Our target is an ABM domain-containing protein from Chloroflexota.

The target sequence: MSEPIIFITTSQIEAGALDKCKDAFFKSVEFLEANGPQLLAAVCVDENELRAHSIQVHQDSESILAHWQLSDPYMRDVMQYLTTTRVDFYGQPNESVMEGMRRLSSQGTVISVTPRLVGFIRLSDKQ

The starting nanobody, numbered sequentially rather than by an antibody scheme: EVQLVESGGGVVQPGGSLRLSCVASRIGYKLKIMAWYRQTPGNQRDWLATIFIGDSATYADSVKGRFTVSRDNAKNTVYLQMNSLRPEDTALYYCRDIRKNYWGQGTLVTVSS

In silico complex, binder last:
């Protein structure tokens, strides 16, 4: 089994856009829960600092690529209200993922890759 | 529950060609983002190719130029066209639904003289 990849996007929410940004995130996550390939997806917001973290766990690079194709209109909706400042990968994304990330990122976005040293996933039973 | 069913495997001589097919067991289950893998005994499954919605595709370096993944939406079927086959292509071939992580049982391809 390939090693999972953790993928964290950090963004600054535009002043005055918090409620619209949250609404866009709710729609995006609802879509992803029904349709997306992620093992985990969560959006966490610091409302005082207007900072958002989108946290996803994917089984492999193909899952990330699938996510980007499926969620493109929802990501565009969210991006109206924030600017992504960094993207952190934990694991080993393949070159297709890195090429896609460079294509999706604005100038100035920090992109980092930290390979996995050790870890595990505990799967729950499906309902 | 959806099961994927691969077909089209067989015995072929080096330099030959085969076309593999992948379908879903459930009527109405639409194949969207699909991938092909292969496995030899005692090894992990190797990724070969992925076809995305809209039919763009990516390939592993080991098969680029020899294998082509494609789709027929009217038949809800994904194909792997394998050309210029070599003995090292001998393996059990699987399709995978990337979104749901469904796998088939595999179809055997044997390349030998």

Every structure and binding effect described here was predicted by computer, and none was measured in the lab.

The first round made two swaps in the nanobody's CDR2, I53L and S56N. I53 lay against target Q69 and hydrogen-bonded to it through the backbone, while S56 had no stable contact. Computed binding went down. Leucine preserved the Q69 contacts and asparagine merely brushed that residue, so the contacts offered little explanation. The start remained the parent sequence, the best design so far and the one edited next.

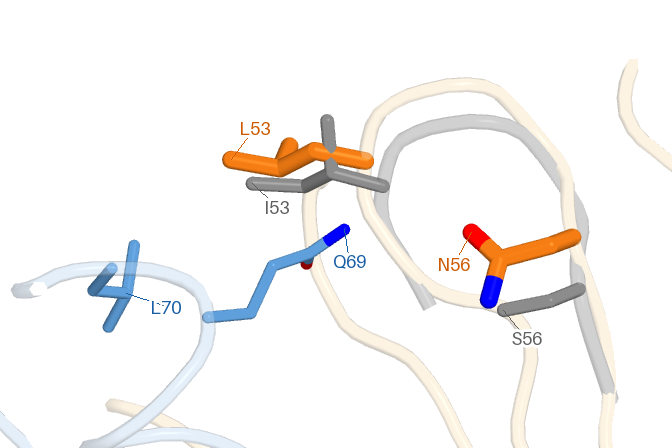
I53L and S56N near target Q69 and L70, with old side chains gray, new ones orange and target residues blue. The close-ups each come from a single predicted structure, whose polar contacts are dashed; the discussion ignores those that don't recur across predictions.

We then moved to CDR3, with R99K and K100L. Binder R99 rested on target N35, G36 and L70, and K100 grazed target A34. The pair was predicted to impair binding severely, and no reliable pose emerged. Lysine kept the charge at 99, so the trouble may have been its different shape, or the hydrophobic leucine next door.

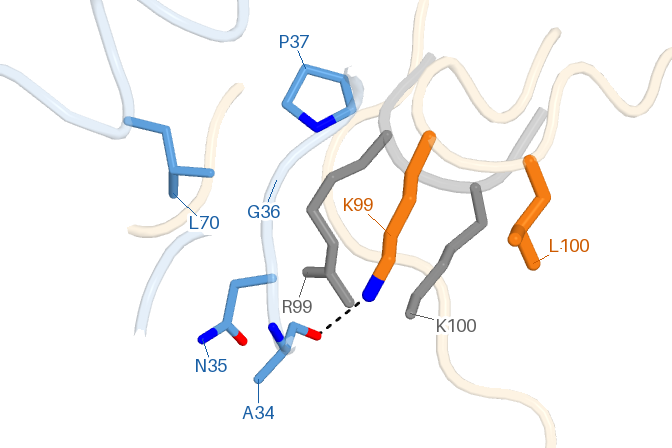
R99K and K100L beside target A34, N35, G36, P37 and L70.

Round three put serines into that loop, I98S and K100S. I98 sat against target E62 and A66, and K100 had only its light touch on A34. The modelled interface deteriorated sharply, leaving the nanobody's placement uncertain. A small polar serine probably could not cover the surface that isoleucine had, though the swap at 100 may have shared the blame.

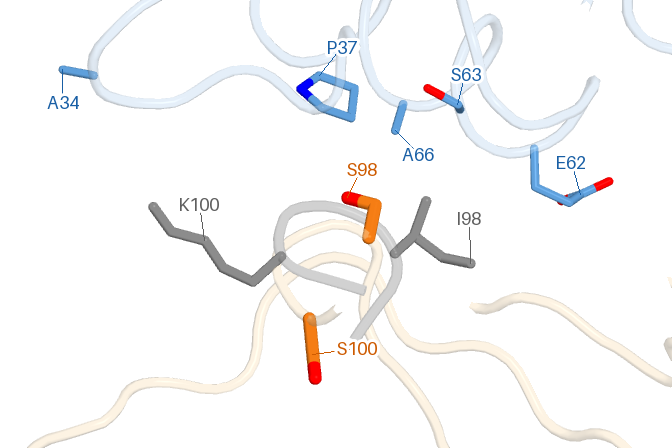
I98S and K100S, laid onto the parent's pose, with target A34, P37, E62, S63 and A66.

Next came I33V in CDR1 and I53T in CDR2. Binder I33 contacted target A66 and L70, and I53 had its packing and backbone bond with Q69. These swaps were expected to hurt a great deal, and the model found no convincing pose. Both kept isoleucine's branching but removed carbon, which may have left too little nonpolar surface against the target helix.

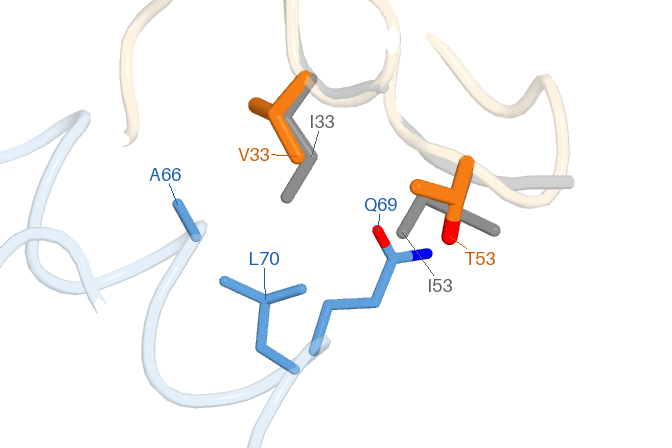
I33V and I53T, laid onto the parent's pose, with target A66, Q69 and L70.

Round five replaced two CDR2 threonines, T50I and T58I. T50 hydrogen-bonded to target E62, which T58 only skimmed. The modelled interface improved, and this became the parent sequence. The isoleucines made light contacts, I50 with target E62 and L65, and I58 with L65 and Q69.

Around them, the interface rearranged. The binder's framework Y37 now lay against E62 and hydrogen-bonded to it, and W47 reached L65. Meanwhile, binder I33 let go of A66, F52 left L65, and I53 lost its backbone bond to Q69. Plausibly, the target's leucine preferred nonpolar neighbors, while tyrosine took over as the glutamate's polar partner.

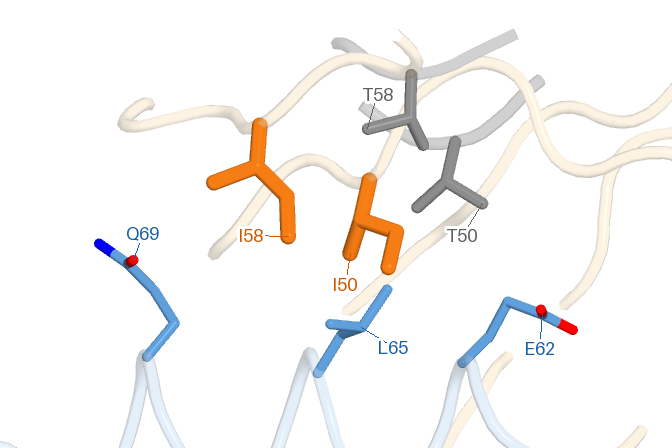
T50I and T58I next to target E62, L65 and Q69.

Back in CDR3, the swaps were R96P and I98H. Binder R96 formed a salt bridge with target D60, and I98 now lightly touched P37, E62, S63 and A66. Computed binding dropped steeply, with no trustworthy pose. Proline could not supply the positive charge and may have distorted the loop, while histidine brought a polar ring to a partly nonpolar spot.

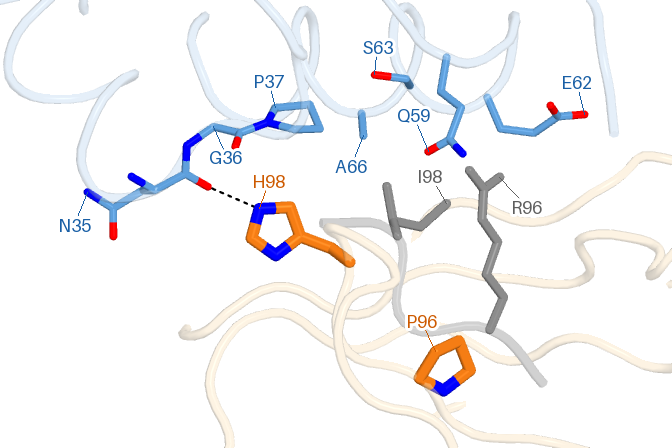
R96P and I98H among target N35, G36, P37, Q59, E62, S63 and A66.

Round seven combined R96I with N101K, changing the arginine paired with target D60 and the asparagine resting on target Q59. The prediction was a major impairment of binding, and the pose was unresolved. Although the loop kept its net charge, a lysine at 101 apparently could not stand in for an arginine at 96, or caused trouble of its own.

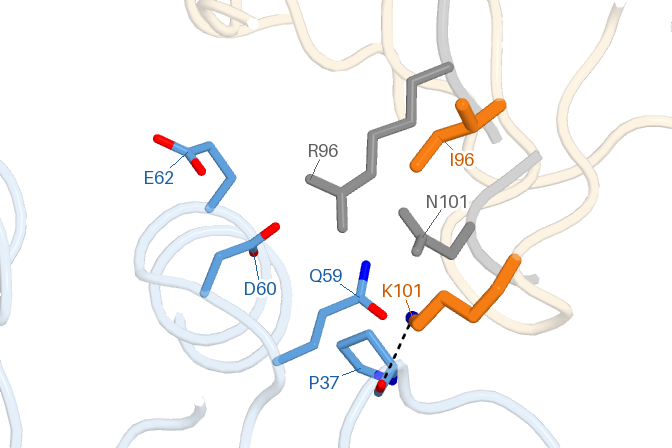
R96I and N101K near target P37, Q59, D60 and E62.

In round eight we had S56N and R96H. Binder S56 brushed target Q69, and R96 held its salt bridge to D60. The modelled interface deteriorated badly, again without a dependable pose. Histidine is shorter than arginine and mostly neutral. Three different replacements at 96 had now fared alike, which suggested that the salt bridge mattered, although each came with a second swap.

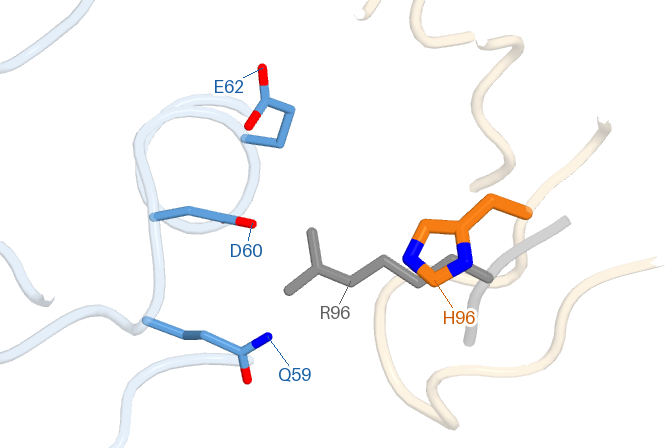
R96H facing target Q59, D60 and E62.

Round nine exchanged one aliphatic residue for another at two places, I33L and I58V. Binder I33 leaned on target L70, while I58 just reached L65 and Q69. Computed binding went far down, and the complex could not be placed with confidence. There were no new contacts to explain it, but moving a branch or removing a methyl group may have spoiled a close fit.

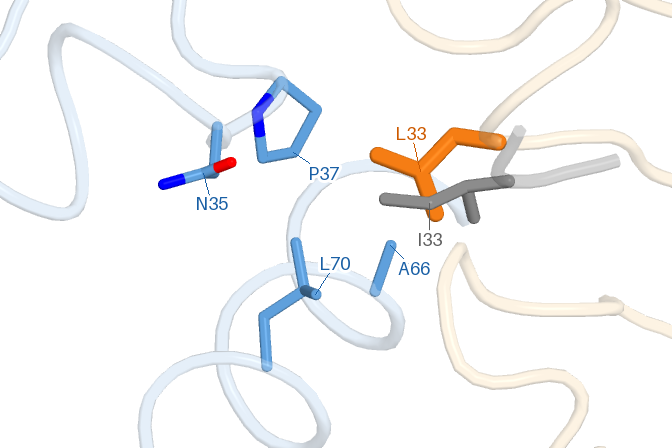
I33L with target N35, P37, A66 and L70.

Then came I33Y and R99S. Binder I33 still contacted target L70. R99 lay along target N35 and G36 and hydrogen-bonded to the backbone of target E33, A34 and G36. This combination was expected to hurt considerably, and it gave no clear pose. Tyrosine may have been too bulky at 33. Serine also lacked arginine's reach, but this round could not show whether that mattered.

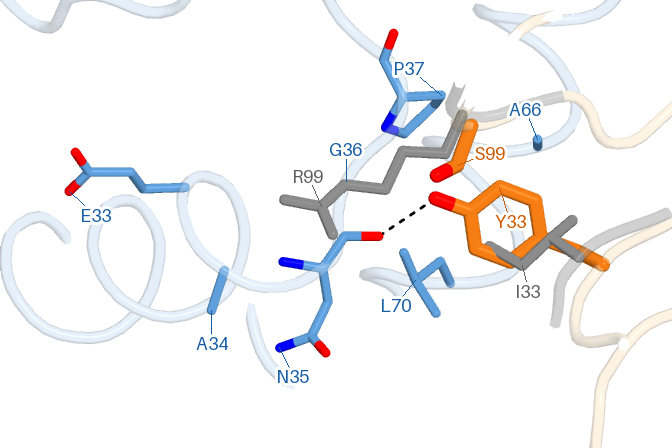
I33Y and R99S beside target residues E33 to P37, A66 and L70.

Round eleven placed two leucines in CDR2, F52L and I53L. At this point F52 covered target A66, Q69 and L70, and I53 had no lasting contact. The pair was predicted to improve binding and was carried forward. L52 kept A66 and Q69, while L53 settled onto target N35 and L70. Binder S56 gained a hydrogen bond to Q69, and I58 packed against it too. I33 moved from target L70 to P37, and R99 lost its packing on G36.

Removing the aromatic ring may have let the loop sit differently, giving 53 a useful role. Notice that I53L had also been part of the first round's setback, so its value may have depended on its neighbors.

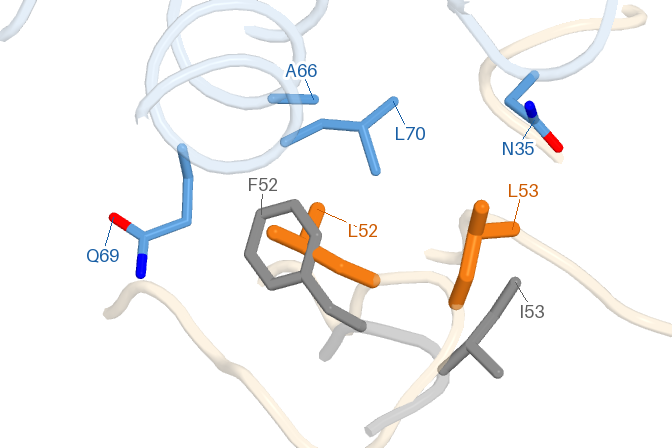
F52L and I53L against target N35, A66, Q69 and L70.

The following round shortened two side chains, L52V and R99G. Binder L52 touched target A66 and Q69. R99 rested on target P37 and still bonded to the backbone of E33, A34 and G36. Computed binding went up, giving us a new parent sequence. V52 contacted L70 as well as A66 and Q69, whereas G99 only grazed P37. Binder I33 added target G36, and I50 added A66.

So the arginine's hydrogen bonds were dispensable here. Smaller residues perhaps let the surfaces nest more closely, and glycine may have allowed a loop shape that lysine and serine did not favor. The two swaps could not be credited separately.

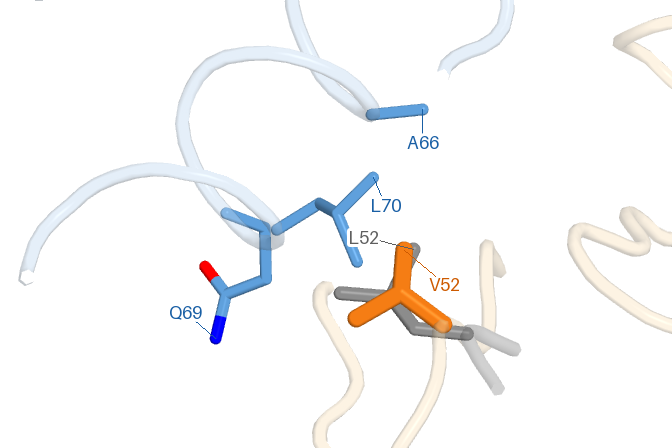
L52V against target A66, Q69 and L70.

Round thirteen tried V52F and I58M. Binder V52 sat on target A66, Q69 and L70, and I58 on L65 and Q69. The modelled interface deteriorated greatly. The nanobody shifted, with F52 on target L65 and Q69 and M58 on L65 and S96. Binder I33 traded G36 and P37 for A66, Q69 and L70, and W47 lost L65. The ring, tolerated in earlier designs, probably did not fit the new arrangement.

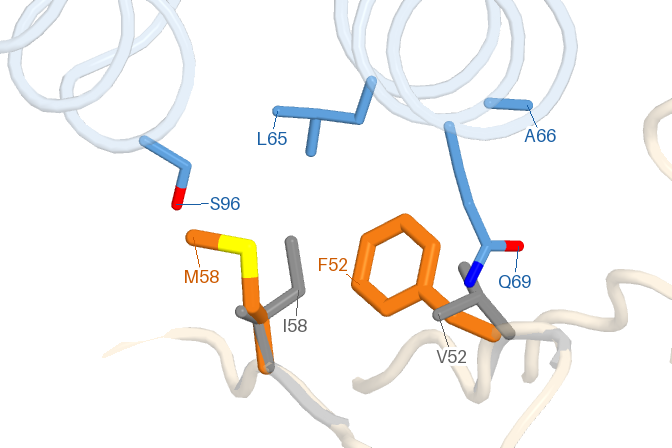
V52F and I58M with target L65, A66, Q69 and S96, the old binder laid onto the new pose.

We turned next to A57G in CDR2 and I98L in CDR3. A57 made a glancing contact with target Q69, and I98 packed against E62 and S63. These were expected to hurt, and the parent sequence stayed. G57 had no consistent contact, and L98 only skimmed target P37, E62 and A66. Binder N101 gained a hydrogen bond to Q59, which seemingly did not make up for looser packing or a more flexible CDR2.

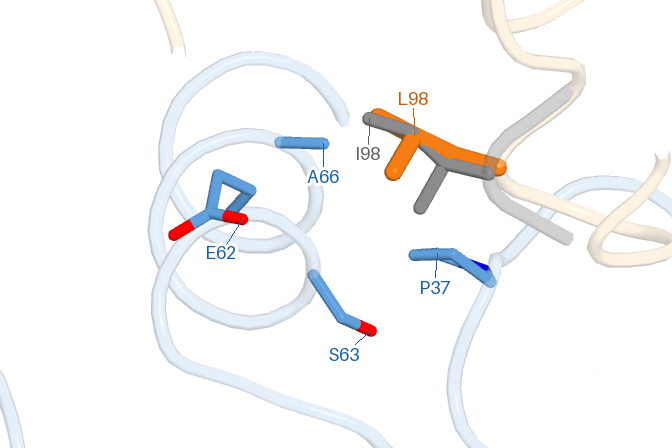
I98L near target P37, E62, S63 and A66.

Round fifteen paired V52F with I58T, restoring both starting residues. In the parent sequence, V52 met target A66, Q69 and L70, and I58 met L65 and Q69. Predicted binding was heavily impaired. The pose moved again, putting F52 on L65 and Q69 and leaving T58 faintly touching target S96. Binder L53 gained a backbone bond to Q69, but I33 left G36 and P37 for A66 and L70, and W47 lost L65. A similar shift with two different residues at 58 pointed toward phenylalanine, though losing I58 was also common to both rounds.

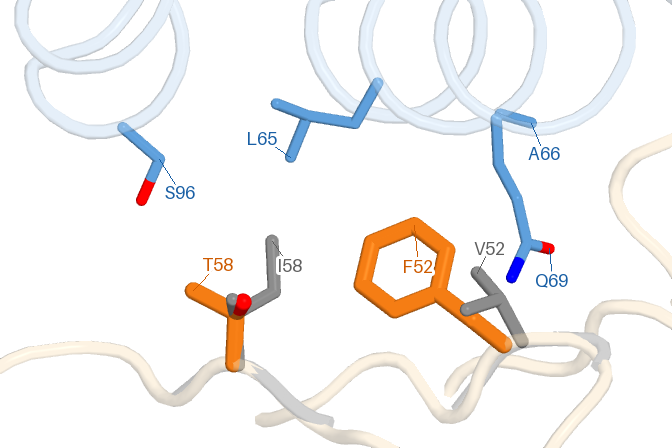
V52F and I58T with target L65, A66, Q69 and S96, the old binder laid onto the new pose.

Round sixteen brought I33V and L53Y. Binder I33 lay on the target's G36–P37 loop, and L53 on N35 and L70. Computed binding fell a long way. V33 was left with weak touches on target N35, P37, A66 and L70, and Y53 with weak touches on F31 and L70, although binder K32 gained a hydrogen bond to the backbone of A34. Valine was probably too short, and tyrosine perhaps too large to tuck in.

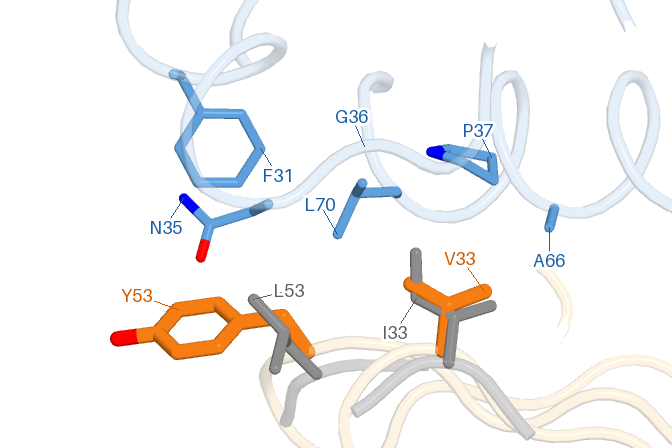
I33V and L53Y among target F31, N35, G36, P37, A66 and L70.

After that came V52I and I58S, changing the valine on target A66, Q69 and L70 and the isoleucine on L65 and Q69. The pair was expected to hurt substantially. I52 retained Q69 and L70 but lost A66. S58 hydrogen-bonded to Q69, as did the backbone of binder S56, but 58 no longer covered L65. The added polar contacts appeared to be a poor exchange for the nonpolar packing.

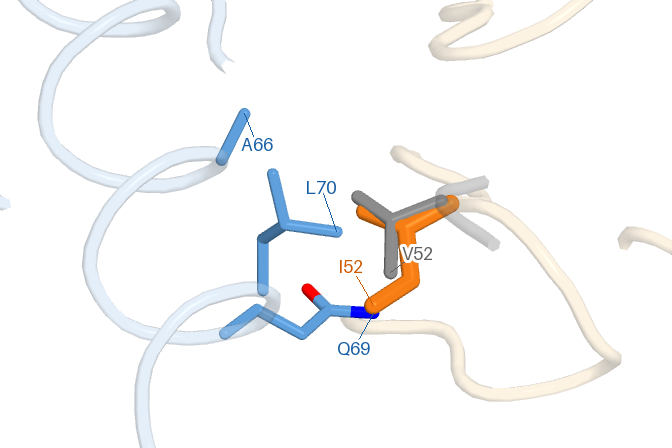
V52I against target A66, Q69 and L70.

Round eighteen made I33V and S56T. Binder I33 contacted target G36 and P37, and S56 hydrogen-bonded to Q69. The modelled interface deteriorated. V33 only brushed N35, A66 and L70, and T56 leaned on Q69 without the hydrogen bond. Binder I98 picked up target P37, but that apparently could not offset the two losses.

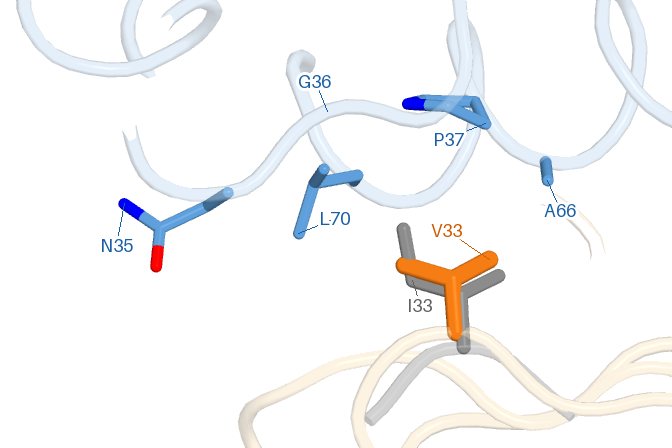
I33V near target N35, G36, P37, A66 and L70.

The best design overall was therefore the one from round twelve, carrying T50I, F52V, I53L, T58I and R99G. It had a confidently modelled interface and was predicted to bind far better than the start.

Its sequence: EVQLVESGGGVVQPGGSLRLSCVASRIGYKLKIMAWYRQTPGNQRDWLAIIVLGDSAIYADSVKGRFTVSRDNAKNTVYLQMNSLRPEDTALYYCRDIGKNYWGQGTLVTVSS

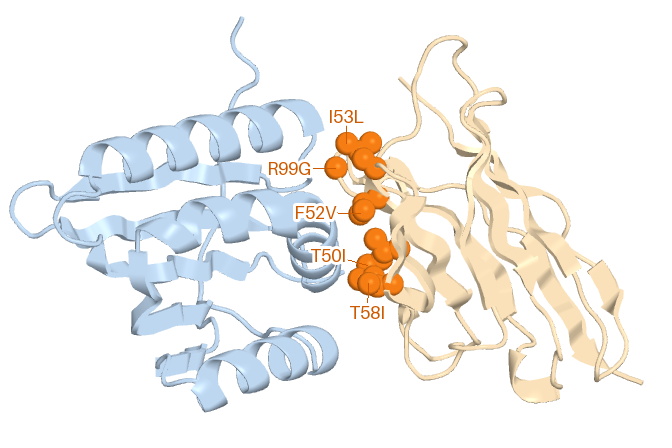
The whole final complex, with the target pale blue, the binder pale orange and side chains that differ from the start as orange spheres.

So what does this target want from a binder? Since the swaps came in pairs, each single preference is an inference. Along the target helix bearing L65, A66, Q69 and L70, the predictions favor closely fitting aliphatic side chains: isoleucine at binder 50 and 58, a compact valine at 52, and leucine at 53, which also reaches target N35. They favor isoleucine at 33 against the target's G36–P37 loop and at 98 against E62 and S63, with glycine accommodated at 99.

The target's acidic patch appears to want arginine at binder 96, which bridged to both D60 and E62 in the best design. Framework Y37 hydrogen-bonded to E62, and W47 covered target E62, L65 and S96. Small polar residues served at the edges, with binder S56 bonding to Q69 and N101 resting on Q59. Binder D61 sat near target E99, a possible repulsion that was never tested.

The predictions argue against replacing binder R96, I33 or I98, even with close relatives, against aromatic rings at 52 or 53 in this arrangement, and against giving up the packing at 58 for a hydrogen bond. They favor a snug nonpolar fit, with charge placed where the target can pair with it.